The target is a DUF6673 domain-containing protein from Oscillospiraceae.

Target sequence: MSLYKFGNFEIEFDPTDVAFVEKYEFAVTKYQERITTVSKEGKASEVMMRICDIFYDVFDSLFGKGTSKKMFGKTNSVDLCAKALKQLANGMNDYSKTLELLPKGTVGSSAKGKK

Starting nanobody, numbered sequentially along the chain: QVQLVESGGGSVQAGGSLRLSCAASGVTLSKLDLGWFRQAPGKQREFVAAIGRLTGLKYYADSVKGRFTITRDNAKNTMYLQMDSLKPEDTAVYYCNAFQLDSDGTILQYWGQGTQVTVSS

The predicted pose of the binder on its target:
């Protein structure tokens, strides 16, 4: 079990749980897709809000509906959202380094561990 | 240092197939989440497909689902996009993408320079 902390928000998660790892990869993939293609039309404040919403969906999909509200309250700050995601990535990357010591295909969907 | 180089683009008739390759140097693709994006002239870049580094799960845009297949060959440090049943609306520059949320808090991203795919009626 690992502890995610951001400000006064805390939640436990298990980076070795297959269901959680699948949710994390889906959320990261959607994040990459949405941040790369976010509309830049309109006022800067509208664009920044769209970017914040992308971050909110990452945390809400991972930790449950309402998580982003607990993390950020009334503040819509792209910088705070980015810092929050950085902290999550730190926890997951520590797990990824542990996986590099395992035989390839031990974690993940591949059944190619046979030759 | 890090390079992603796309190849396999070209011109093809509607209904045809192409296989795109993305060869990487300076980085190990098995450590990264991988994707393909495309951009038609005058349009925004759009998502095509992705594969997760830990689970190997594959994700596709609705417009290509059932026609395109993303794969990777870790031994060759190369990713592929098999494109079948091509349509004129698939005409675009295709970009390979590799990324990871790193432990130092940086979102690492790498992009290829793109390969042109043209599908004629």
């Amino acid at each position: 079990m690992s502890l995610y902390k951001f400000g006064n928000f805390e939640i436990e998660f298990d980076p070795t749980d297959v269901a959680f790892v699948e949710k994390y990869e889906f959320a990261v993939t959607k994040y990459q897709e949405r941040i790369t293609t976010v509309s830049k039309e309109g006022k800067a404040s509208e664009v920044m809000m769209r970017i914040c919403d992308i971050f909110y969906d990452v945390f809400d999909s991972l930790f449950g509906k309402g998580t982003s509200k607990k993390m950020f309250g009334k503040t819509n700050s792209v910088d705070l959202c980015a810092k929050a995601l950085k902290q999550l990535a730190n926890g997951m990357n520590d797990y990824s380094k542990t996986l590099e010591l395992l035989p390839k295909g031990t974690v993940g969907s591949s059944a190619k561990g046979k030759k | 240092q890090v390079q992603l180089v796309e190849s396999g683009g070209g011109s093809v008739q509607a209904g045809g197939s192409l296989r795109l390759s993305c060869a990487a140097s300076g980085v190990t693709l098995s450590k990264l989440d991988l994707g393909w994006f495309r951009q038609a002239p005058g349009k925004q870049r759009e998502f095509v497909a992705a594969i997760g580094r830990l689970t190997g799960l594959k994700y596709y845009a609705d417009s290509v689902k059932g026609r395109f297949t993303i794969t990777r060959d870790n031994a060759k440090n190369t990713m592929y996009l098999q494109m079948d049943s091509l349509k004129p609306e698939d005409t675009a520059v295709y970009y390979c993408n590799a990324f990871q949320l790193d432990s130092d808090g940086t979102i690492l991203q790498y992009w290829g320079q793109g390969t042109q795919v043209t599908v004629s009626s």

All structures and binding outcomes here come from computed predictions, not measurements.

## Round 1: R53T, G56V, G105Y, I107W

In the binder's CDR2, Arg53 hydrogen-bonded to target Glu25 and Ser96, and Gly56 grazed Glu25. In CDR3, Gly105 made a backbone hydrogen bond to target Asn90, and Ile107 packed against Tyr31. Predicted affinity after these mutations was far lower. No reliable pose emerged; replacing both glycines may have strained the loops.

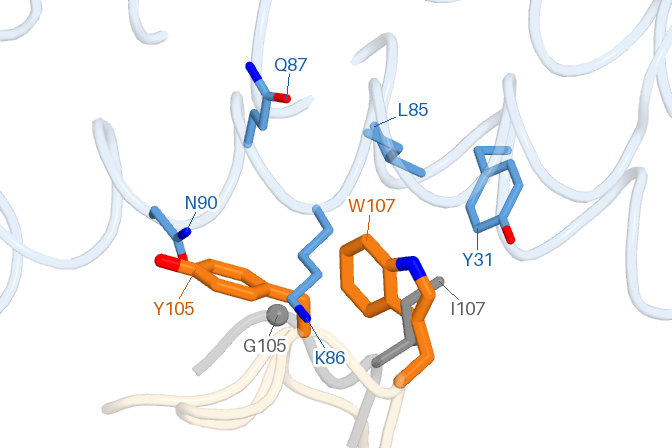
I107W and G105Y near target Tyr31 and Asn90, with old side chains gray, new ones orange and target residues blue. In every panel, a dashed line is a polar contact in that particular model; the description keeps to bonds found in a majority of the models.

## Round 2: F99I, S103K

In CDR3, Phe99 lay against target Val28 and Gln32, while Ser103 brushed Asn90, Asn93 and Lys97. Next to the incumbent, still the starting design, this variant was predicted to bind worse. Its placement was uncertain, but losing the flat ring or bringing lysine near target Lys97 could have hurt.

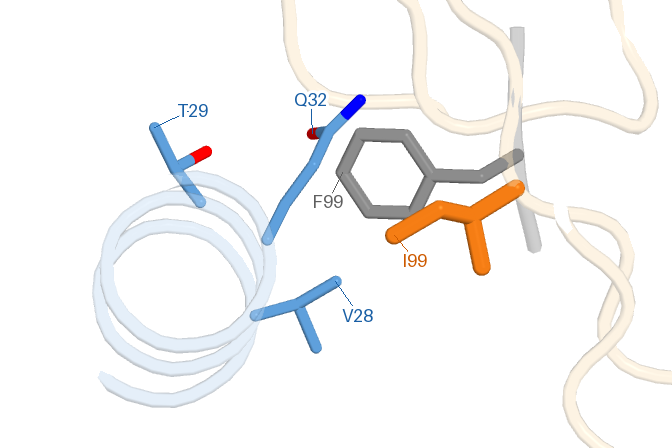
F99I beside target Val28, Thr29 and Gln32.

## Round 3: L54V

Leu54 in CDR2 packed on target Val21 and Glu25, with a backbone hydrogen bond to Glu25. The modeled complex suggested that L54V left binding about the same, and the incumbent stayed. Valine kept these contacts in a shifted pose, and binder Phe99 gained target Thr29. Leucine's extra carbon seemed dispensable.

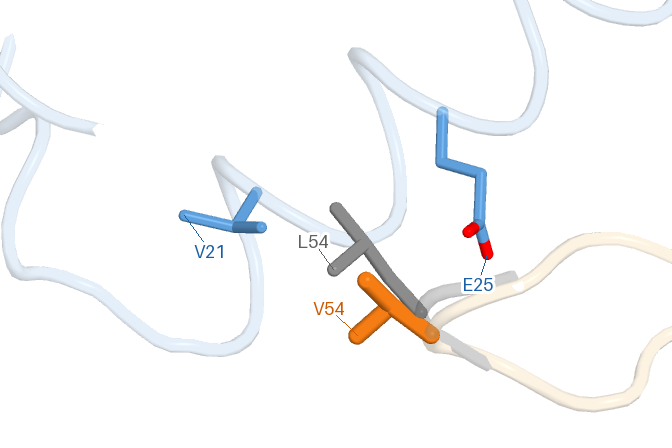
L54V beside target Val21 and Glu25.

## Round 4: D33M, R53Q, L54V, L108V

Asp33 in CDR1 sat near the like-charged target Glu25, which binder Arg53 and Leu54 also contacted. Leu108 in CDR3 had no steady partner. Predicted affinity came out higher, making this variant the incumbent.

In a shifted pose, Met33 packed on Glu25, Gln53 kept the backbone bond to it but lost target Ser96, and Val54 reached target Leu99. Val108 stayed uninvolved, while binder Ile107 gained target Gln32. Relief of charge repulsion is a plausible reason, though D33M was never tested alone.

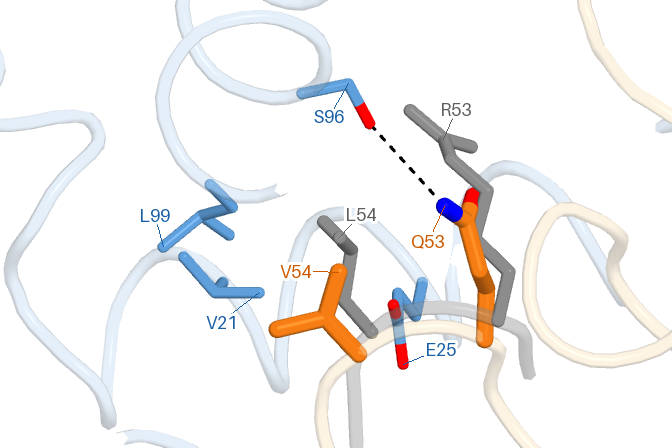
L54V and R53Q among target Val21, Glu25, Ser96 and Leu99.

## Round 5: G52F

Gly52 in CDR2 made only glancing contact with target Glu25. Against the incumbent, the G52F variant was predicted to bind better, and it was carried forward. The ring packed on target Glu25, Phe26 and Thr29, and binder Gln109 gained a hydrogen bond to target Thr36. A nonpolar side chain probably covered helix surface that glycine had left bare.

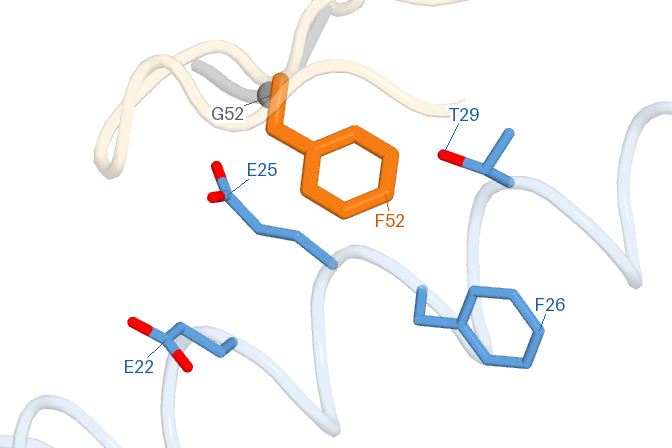
G52F beside target Glu22, Glu25, Phe26 and Thr29.

## Round 6: N97G

Asn97 in CDR3 hydrogen-bonded to target Gln32. The model suggested that N97G greatly loosened binding, and it gave no dependable pose. Glycine removes the bonding amide and adds flexibility at the base of the loop, either of which could explain the loss.

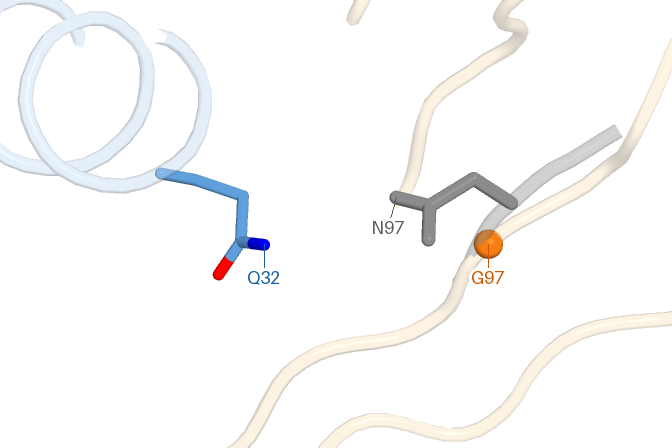
N97G beside target Gln32.

## Round 7: F52Y

The incumbent's Phe52 rested on target Glu25, Phe26 and Thr29. Computed affinity following F52Y was lower. Tyrosine touched the same residues, but binder Phe37 lost target Glu33, Val54 lost target Leu99, and Gln109 lost its bond to target Thr36. Accommodating the hydroxyl may have disturbed the fit elsewhere.

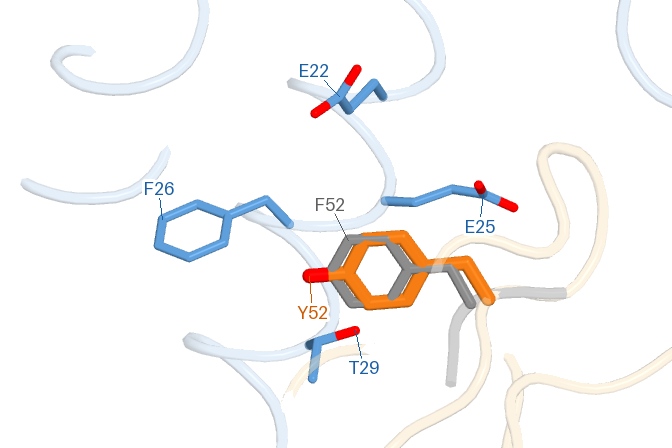
F52Y beside target Glu22, Glu25, Phe26 and Thr29.

## Round 8: F52R, N97R

These mutations replaced Phe52, on the target helix around Phe26, and Asn97, bonded to target Gln32. The variant was predicted to bind far worse than the incumbent and could not be placed reliably. Despite the glutamates nearby, long charged side chains may have suited neither the packing site nor the short hydrogen bond.

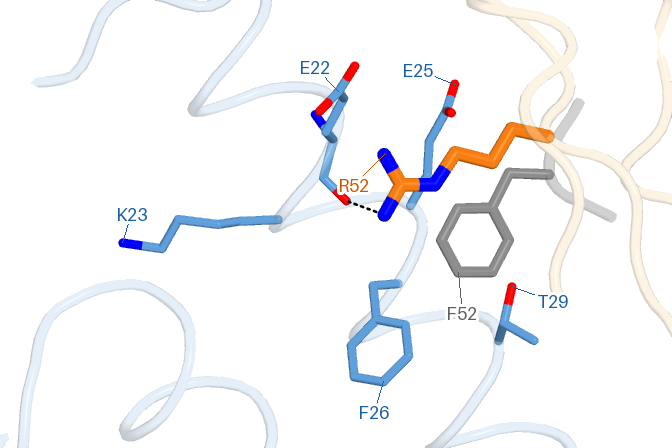
F52R among target Glu22, Lys23, Glu25, Phe26 and Thr29.

## Round 9: Q53G, Y59W

In CDR2, Gln53 bonded through its backbone to target Glu25, and Tyr59 leaned on Phe26. Modeling suggested that the pair weakened binding sharply. With the pose unresolved, a floppier loop and an oversized ring both remained possible causes.

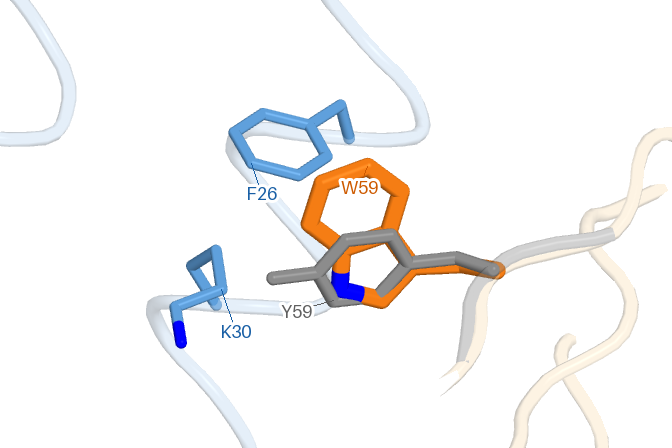
Y59W near target Phe26 and Lys30.

## Round 10: M33H, F52Y, T55W, S103H

Met33 and Phe52 packed on target Glu25, and Ser103 on Asn93. Thr55 in CDR2 touched target Val21 and Glu22 and bonded to Glu25 through both backbone and side chain. Predicted affinity fell steeply, with no credible pose. F52Y had already been unfavorable alone, and losing threonine's hydroxyl may have added to the cost.

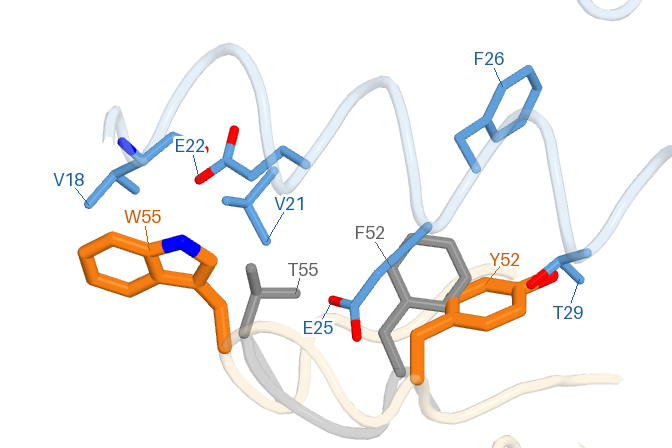
T55W and F52Y near target Val21, Glu22, Glu25 and Phe26.

## Round 11: V54H, S103F

Val54 nestled against target Val21, Tyr95 and Leu99, its backbone bonded to Glu25, while Ser103 touched Asn93. Beside the incumbent, this variant was expected to bind much worse. No trustworthy pose resulted. Polar histidine may have fitted valine's greasy niche poorly, though the bulk of Phe103 could also have mattered.

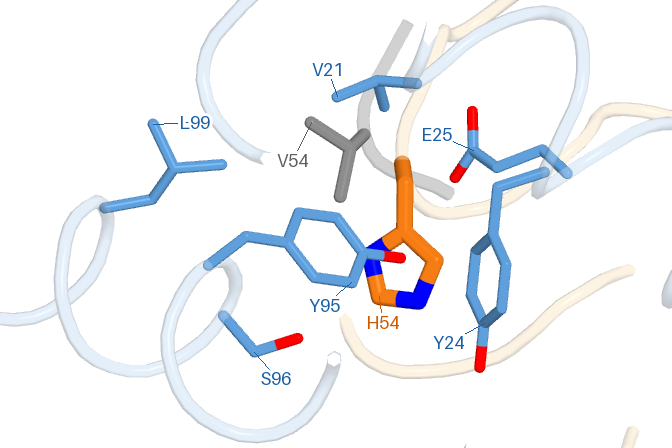
V54H among target Val21, Glu25, Tyr95 and Leu99.

## Round 12: Y59L, L101V, D102R, D104Y

Tyr59 packed on target Phe26. In CDR3, Leu101 sat among target Val28, Leu85 and Ala89, while Asp102 and Asp104 skimmed Ala89 and Lys86, respectively. The model pointed to far looser binding and left the pose uncertain. Shorter reach at position 101 or lost negative charge near Lys86 might have contributed.

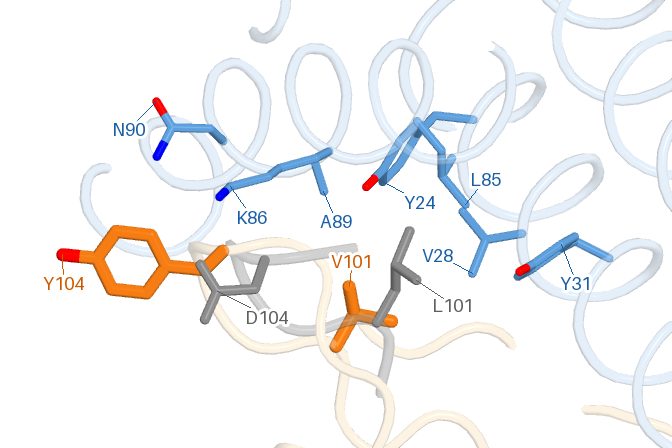
L101V and D104Y near target Val28, Leu85, Lys86 and Ala89.

## Round 13: M33R, Y59R, F99W, S103D

Met33 touched target Glu25, Tyr59 touched Phe26, Phe99 covered Val28, Thr29 and Gln32, and Ser103 met Asn93. Computed affinity after these mutations was far lower.

Yet Arg33 formed a salt bridge with target Glu25, Arg59 formed one with Glu33, and Trp99 kept the old ring's contacts. However, Arg59 also approached the like-charged target Lys30, Asp103 only grazed Lys86 and Asn90, and binder Val54 lost target Leu99. Salt bridges may not repay the cost of stripping water from charges, though these contacts did not clearly explain so large a drop.

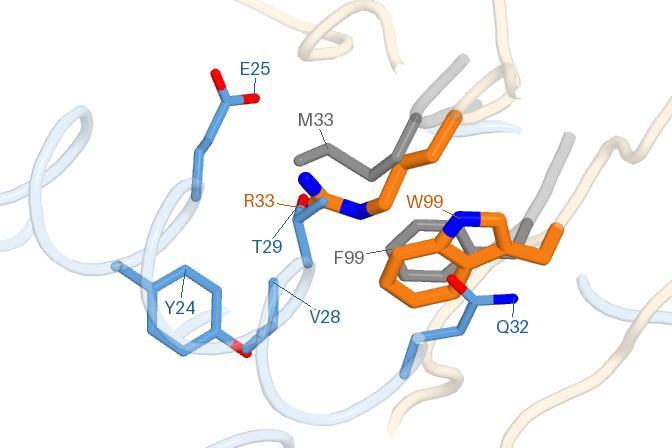
F99W and M33R beside target Glu25, Val28, Thr29 and Gln32.

## Round 14: D104S, I107N

Asp104 lay at the edge of target Lys86, and Ile107 packed on Tyr31 and Gln32. The variant was predicted to bind far worse than the incumbent, with no settled pose. Asparagine probably made a poor partner for the tyrosine ring, although the lost charge at position 104 could share the blame.

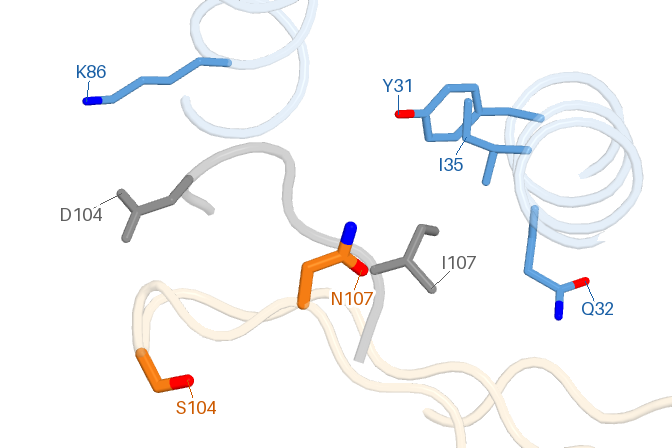
I107N and D104S near target Tyr31, Gln32 and Lys86.

## Round 15: S103F, Q109N

Ser103 rested on target Asn93, and Gln109 in CDR3 hydrogen-bonded to Gln32 and Thr36. Modeling suggested a large loss of binding and offered no firm pose. Asparagine keeps the amide but may have been too short to bridge those partners, and phenylalanine may have crowded the loop tip.

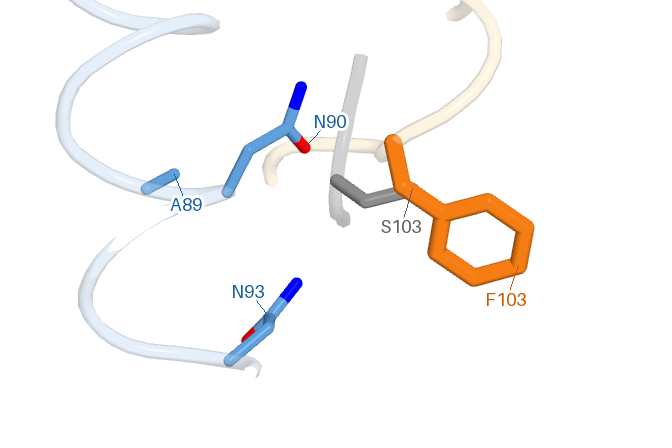
S103F beside target Ala89, Asn90 and Asn93.

## Round 16: L101H

Leu101 occupied the nonpolar patch formed by target Val28, Leu85 and Ala89. Predicted affinity following L101H was far lower, and the binder could not be positioned with confidence. This lone mutation suggested that the patch needs a well-fitting aliphatic group, since it offers histidine's nitrogens little to bond with.

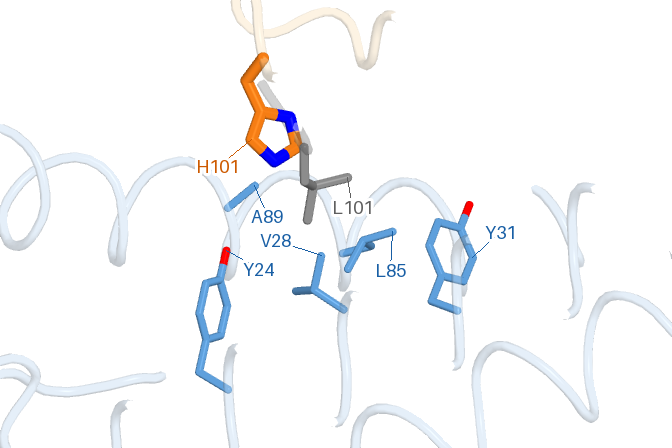
L101H among target Val28, Leu85 and Ala89.

## Round 17: F52A, I107L

Phe52 spanned target Glu25, Phe26 and Thr29, and Ile107 lay on Tyr31 and Gln32. This variant was predicted to bind better than the incumbent and replaced it.

Ala52 touched only Glu25, while Leu107 kept isoleucine's partners. Binder Phe37 gained target Gln32 and Thr36, and Tyr59 regained Thr29, though Phe99 lost Val28. Alanine may have kept some nonpolar contact while letting its neighbors settle closer, but neither mutation was isolated.

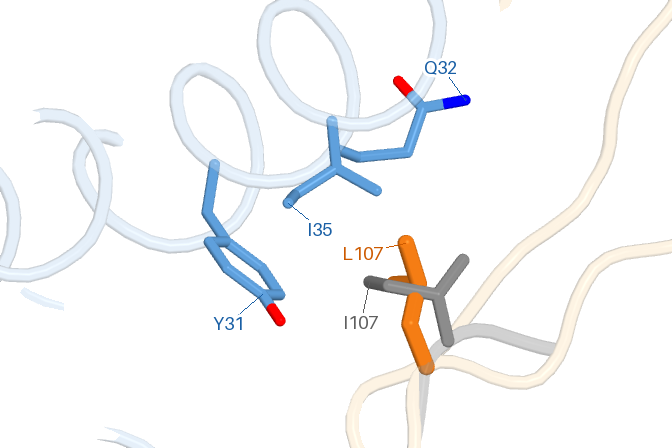
I107L beside target Tyr31, Gln32 and Ile35.

## Round 18: Q53S, V54I, L57A, L107I

Gln53 now only brushed target Glu25, Tyr95 and Ser96, while Val54 packed on Val21, Tyr95 and Ser96. Leu57 in CDR2 touched target Glu22, and Leu107 touched Tyr31 and Gln32. The modeled complex suggested much looser binding.

The pose shifted. Ser53 made a backbone bond to Glu25 and Ile107 kept its partners, but Ile54 left Tyr95 and Ser96, and Ala57 had no steady contact. Binder Phe99 regained target Val28, whereas Gln109 lost its bond to target Thr36. Thinner CDR2 packing may have unseated the binder.

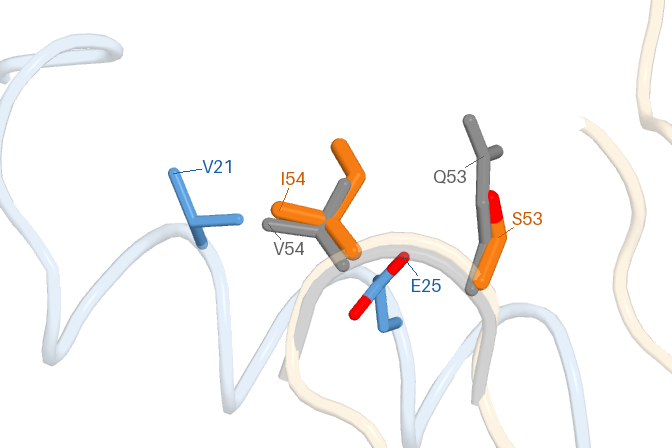
V54I and Q53S beside target Val21 and Glu25.

## The resulting design

The best design came from round 17 and carried D33M, G52A, R53Q, L54V, I107L and L108V. It had a confidently modeled interface and was predicted to bind far better than the start.

Its sequence: QVQLVESGGGSVQAGGSLRLSCAASGVTLSKLMLGWFRQAPGKQREFVAAIAQVTGLKYYADSVKGRFTITRDNAKNTMYLQMDSLKPEDTAVYYCNAFQLDSDGTLVQYWGQGTQVTVSS

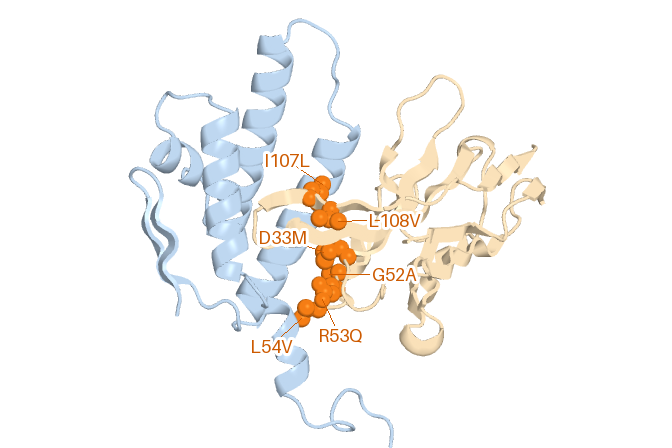
The final complex, with the target pale blue, the binder pale orange and side chains that differ from the start as orange spheres.

## What this target wants

The predictions favored a binder that covers the target helix from Val21 to Thr36 with nonpolar side chains and neutral hydrogen bonds. Around target Glu25, that meant uncharged Met33, nonpolar alanine or phenylalanine at 52, valine or leucine at 54, and the hydroxyl of Thr55. Binder Leu57 and Tyr59 covered target Glu22 and Phe26, while framework Phe37, Phe47 and Trp111 covered the stretch from Gln32 to Thr36.

In CDR3, the clearest predicted preferences were Asn97 for target Gln32 and Leu101 for the patch at Val28, Leu85 and Ala89. The favored designs also kept aromatic Phe99, small Ser103, leucine or isoleucine at 107 against target Tyr31, and Gln109 reaching Gln32 and Thr36.

The predictions disfavored glycine at 97, histidine at 101 and tyrosine at 52. On weaker evidence from combined mutations, they also argued against polar residues at 54 or 107, bulk at 103, and arginines added opposite the target's glutamates.